Fitting a minibinder to a bacterial nucleotidyl transferase domain

The site on this bacterial polymerase nucleotidyl transferase domain-containing protein is largely helical and nonpolar. A 65-residue minibinder must cover its aromatic rings, methionines and prolines while accommodating the polar groups among them. All structures and outcomes described here come from computation, and none from experiment.

Target sequence: MEQITHAPAYVAFYPMIAEIARENGYSLTIHGSVGKNKHSDLDLVAIPWIDDAKDSEELISSIFTYCNKVMIHYFEHLNVDLKPSLKPHGRKTWKIYLGNGASLDISVMPKQILLK

Starting binder: QPYEFEFESEEEFRFTARIALFQLLMARETNASEETYRELKDIFEAVVRDHPDEAEELLRLLDEV

The binder's first helix lies across target A9, F13, Y66, V70, M71 and Y74, its second covers target P15 and M16, and its opening strand meets target P8 and V11. Edited positions always belong to the binder. Each candidate is compared with the working design, the best so far.

The first candidate is F15I+R18K+I19T+T36N. F15 touches target A9, M71, Y74 and N100, R18 meets Y74, and I19 meets F13, M71 and Y74, while T36 covers P15 and M16 and hydrogen-bonds to E19. The computed result is much weaker binding, with no reliable placement. Lost nonpolar surface may be responsible, though no edit can be singled out.

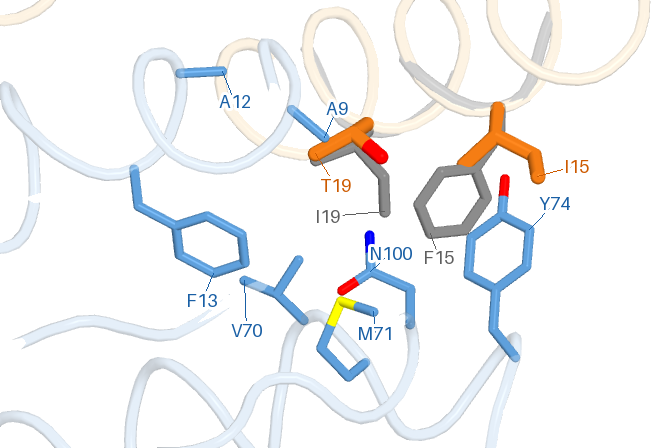
I19T and F15I overlaid on the earlier pose near target F13, M71 and Y74, with old side chains gray, new ones orange and target residues blue. Each close-up shows one of several predicted models, with close polar atoms joined by dashes; the discussion ignores those that don't recur across predictions.

A32G alters a loop alanine resting on target M16. It is a probable impairment, and the binder's position becomes uncertain. Glycine removes the contacting methyl group and may loosen the loop.

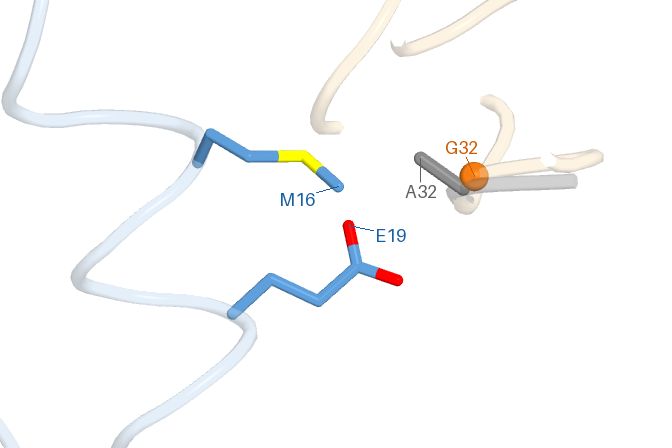
A32G beside target M16 and E19.

F22K replaces a first-helix ring lying against target V70 and H73. Its predicted effect on binding is favorable, and it joins the working design. Lysine keeps V70 but leaves H73, while binder M26 gains V70. Its hydrocarbon stem may supply enough packing while its charge faces water.

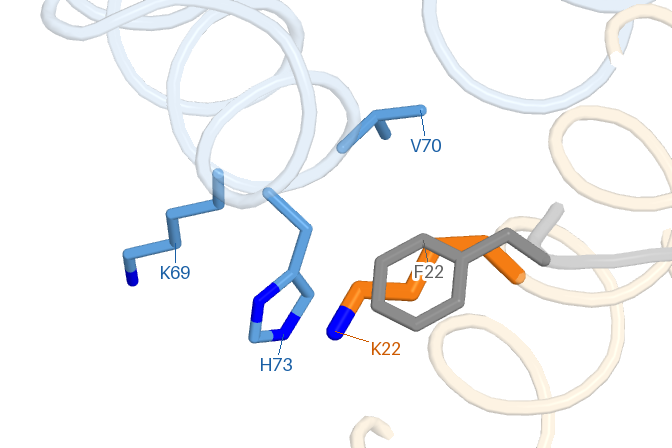
F22K near target K69, V70 and H73.

V65Q changes the binder's terminal residue, which has no lasting contact with the target. Computed binding is essentially unaltered, and the edit is set aside. Glutamine also stays clear, and the loss of a salt bridge between binder E12 and target K38 has no evident cost.

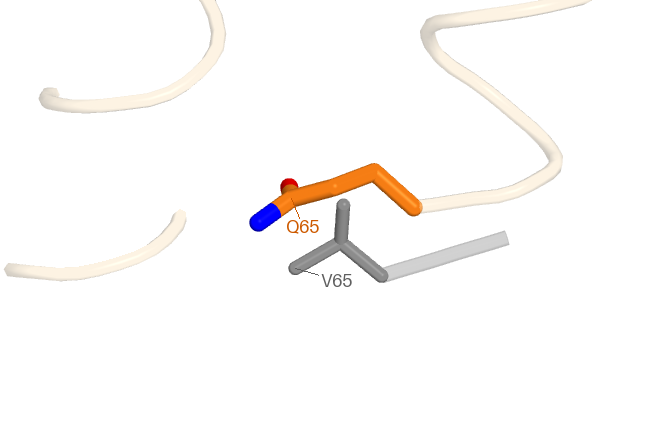
V65Q, with no target residue close enough to draw.

In P2R+I19V+A55G+V65Q, only I19 starts in steady contact, against target F13, V70, M71 and Y74. The combination is a probable improvement, and all four edits are carried forward. Valine retains F13 and M71, the other new residues stay off the target, and binder M26 loses V70. These contacts neither explain the gain nor assign it to one edit.

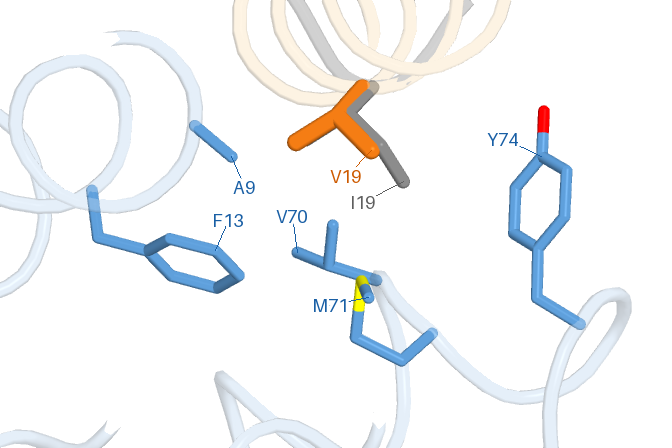
I19V among target F13, V70, M71 and Y74.

Q23K replaces a first-helix glutamine that touches target F13, Y66 and V70 and hydrogen-bonds to Y66 and the A12 backbone. The modelled effect is strongly detrimental, leaving no dependable binding arrangement. A charge is probably costly in such nonpolar surroundings.

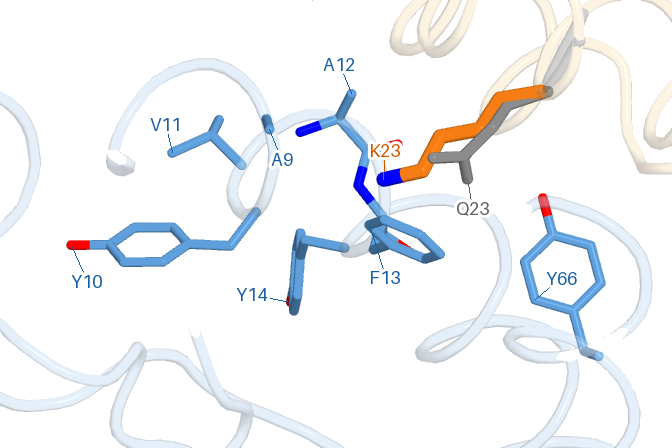
Q23K overlaid on the earlier pose near target A12, F13 and Y66.

V19L+Q23I+T36V+L40F changes that glutamine together with V19, on target F13 and M71, and T36 and L40, both on target P15 and M16. T36 also hydrogen-bonds to target E19 and R22. Computed binding is far weaker, and the complex is poorly defined. Added bulk and the removal of hydrogen-bonding groups are both plausible causes.

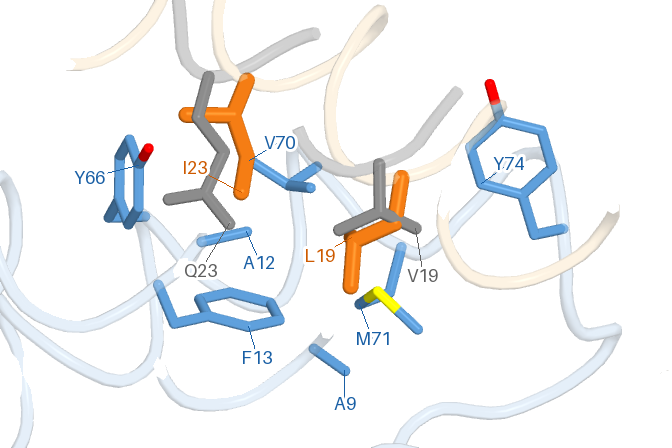
Q23I and V19L near target F13, Y66, V70 and M71.

T30M lengthens a first-helix residue that only grazes target M16. It is a probable wash and is not kept. Methionine reaches target M16 and Y66, and binder A32 gains contact with M16, but the extra packing apparently adds little.

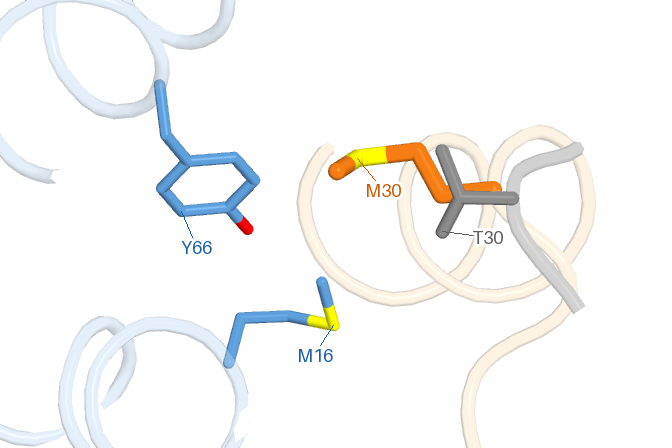
T30M beside target M16 and Y66.

E39Y replaces a second-helix glutamate lying on target P15. The expected effect is neutral, so E39 stays. Tyrosine keeps P15 and adds target Y14, perhaps too peripheral a contact to matter.

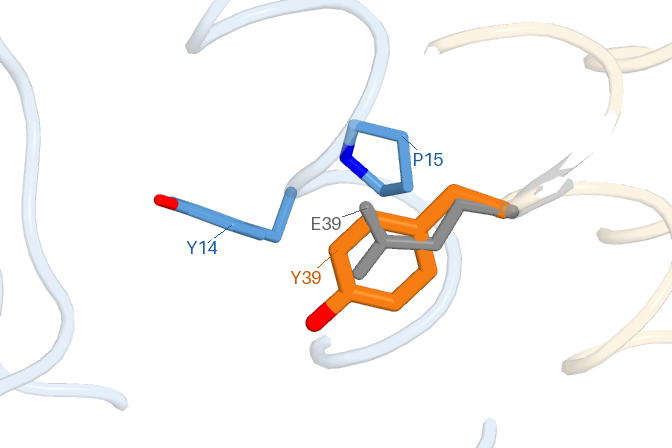
E39Y beside target Y14 and P15.

Q23P removes the amide that bonds to target Y66 and the A12 backbone. Computed binding is about the same, and the edit is dropped. Proline touches target A12 and V70, and the binder shifts. Its F15 trades target M71 and Y74 for Y10, its F7 leaves P8, and its F5 and V19 gain V11 and A9, respectively. This rearrangement may offset the missing hydrogen bonds.

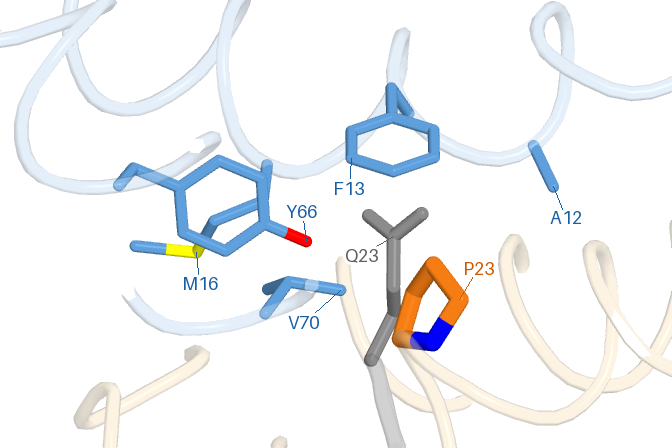
Q23P among target A12, Y66 and V70.

L40S shrinks a second-helix residue covering target P15 and M16. It is a probable improvement and enters the working design. Serine keeps only P15, binder T36 now packs against target E19, and binder Q23 loses V70 and its bond to the A12 backbone. A smaller residue may let the helix settle, although the contacts do not establish this.

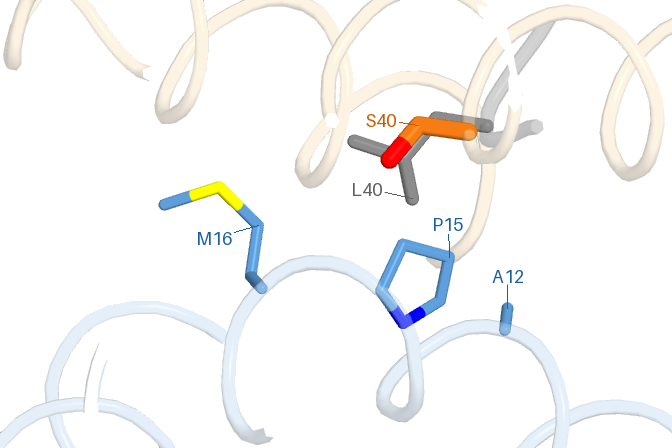
L40S near target A12, P15 and M16.

A27F enlarges a first-helix alanine that just brushes target M16. The predicted effect is severely detrimental, and no convincing complex forms. There is probably no room for a ring here.

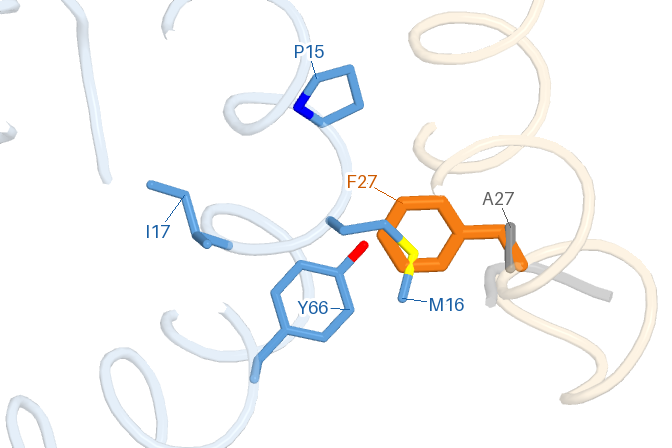
A27F overlaid on the earlier pose near target P15, M16 and Y66.

V19I+Q23N+M26L+D53E alters V19 on target F13 and M71, Q23 on A12, F13 and Y66, M26 on Y66 and K69, and the noncontacting D53. Computed binding is little changed, and the set is not retained. Isoleucine adds target A9, V70 and Y74, leucine adds V70, and binder A27 gains M16. Asparagine loses A12 but preserves the Y66 hydrogen bond, so these similar side chains seem collectively adequate.

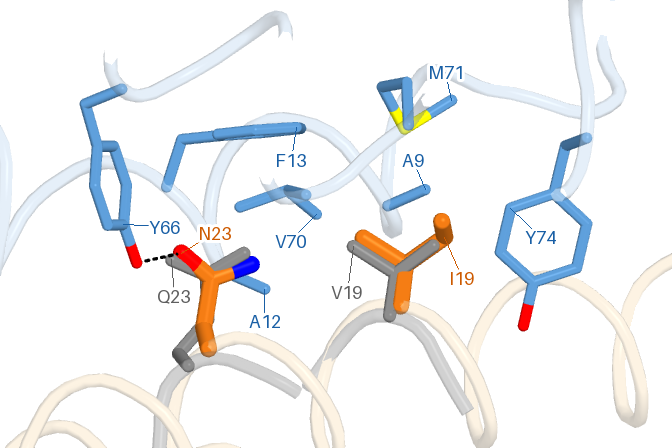
V19I and Q23N near target F13, Y66, V70 and M71.

T30L revisits the threonine that skims target M16. It is a probable wash, leaving T30 in place. Like methionine, leucine reaches target M16 and Y66, again suggesting spare room with little to gain from filling it.

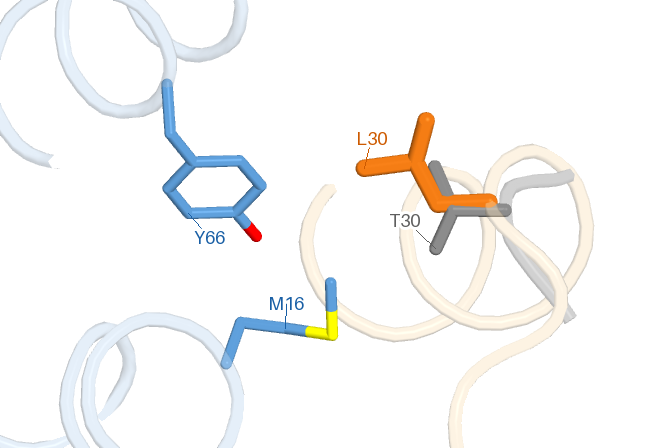
T30L beside target M16 and Y66.

A32W puts tryptophan in place of the loop alanine on target M16. The modelled effect is strongly detrimental, with no trustworthy docking position. Since glycine also fares poorly, this spot seems to suit a small side chain.

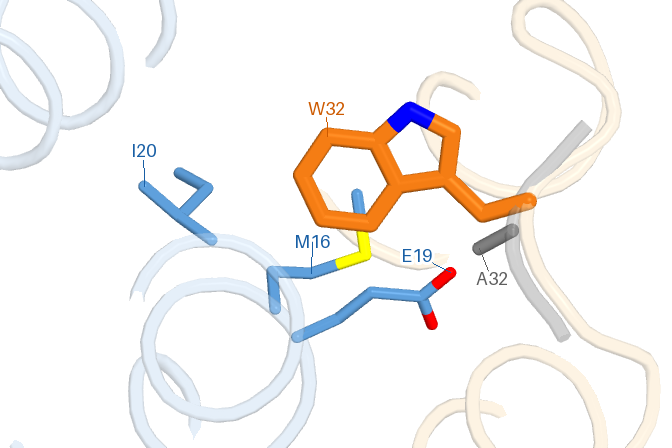
A32W near target M16, E19 and I20.

T16S trims a first-helix threonine touching target P8. Computed binding is roughly unaltered, and the edit is not adopted. Serine only grazes target P8 and A9, so the lost methyl group appears to contribute little.

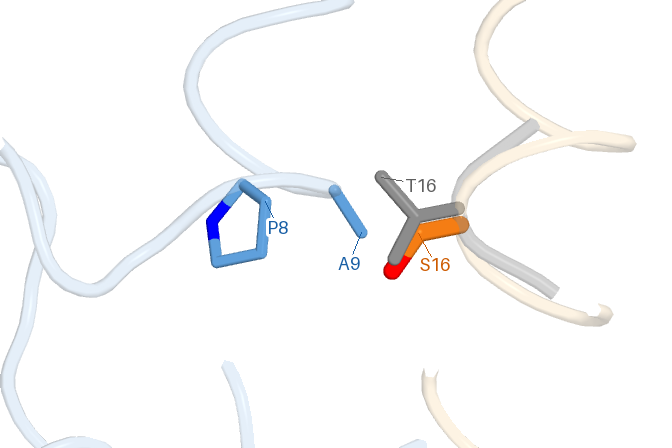
T16S beside target P8 and A9.

Q23V replaces the glutamine that now touches target A12 and F13 and hydrogen-bonds to Y66. It is a probable impairment. Valine meets only target A12 and V70, though binder M26 gains V70 and A27 gains M16. Losing F13 and Y66 may be the cost, one that proline perhaps escapes by shifting the binder.

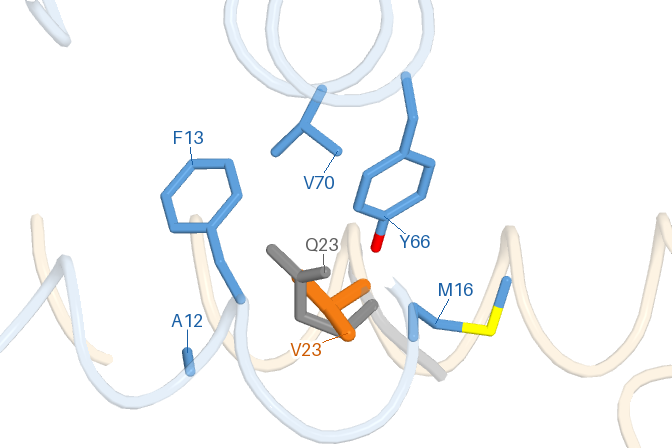
Q23V among target A12, F13, Y66 and V70.

Q1I+E4M+F5H+T36V changes Q1, which grazes target I30, the noncontacting E4, F5 on target P8 and V11, and T36, bonded to target E19 and R22. The predicted effect is heavily detrimental. Positions 1 and 5 lose contact, and methionine merely brushes target I4. Valine keeps the packing at position 36 but cannot form its hydrogen bonds, and binder S33 loses its bonds to E19, although Q23 regains V70. Both the strand and the polar network may contribute to the decline.

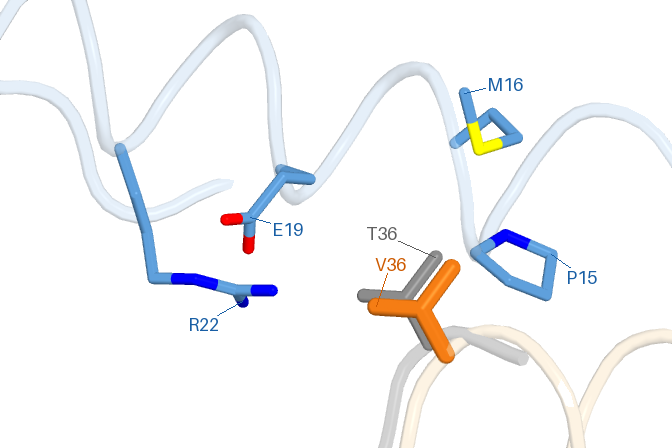
T36V near target P15, M16, E19 and R22.

The best design overall carries P2R+I19V+F22K+L40S+A55G+V65Q. It has a confidently modelled interface and is predicted to bind far better than the start.

Final binder: QRYEFEFESEEEFRFTARVALKQLLMARETNASEETYRESKDIFEAVVRDHPDEGEELLRLLDEQ

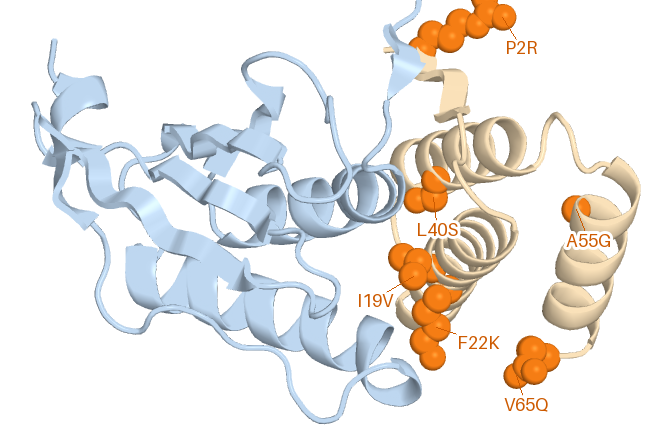
The final complex, with the target pale blue, the binder pale orange and side chains that differ from the start as orange spheres.

The predictions favor a nonpolar core with a few well-placed polar groups. Binder F15 covers target A9, M71, Y74, F75 and N100, and valine or isoleucine at 19 covers F13 and M71. Binder Y3, F5, F7 and I43 extend the packing over target P8, V11 and P15, while S33 and T36 hydrogen-bond to target E19, and T36 also to R22. These assignments rest on modelled contacts and combined edits.

Single edits give firmer guidance. On the binder, the predictions favor lysine over phenylalanine at 22, serine over leucine at 40, and alanine at 27 and 32. At 23 they favor glutamine, bonded to target Y66, over lysine or valine, although proline is tolerated in a shifted arrangement and asparagine alongside other edits. Larger side chains at 30 and 39 add contacts without predicted benefit. The changes to avoid are bulky rings beside target M16, glycine at 32, a positive charge at 23 and, more tentatively, loss of the hydroxyl at 36.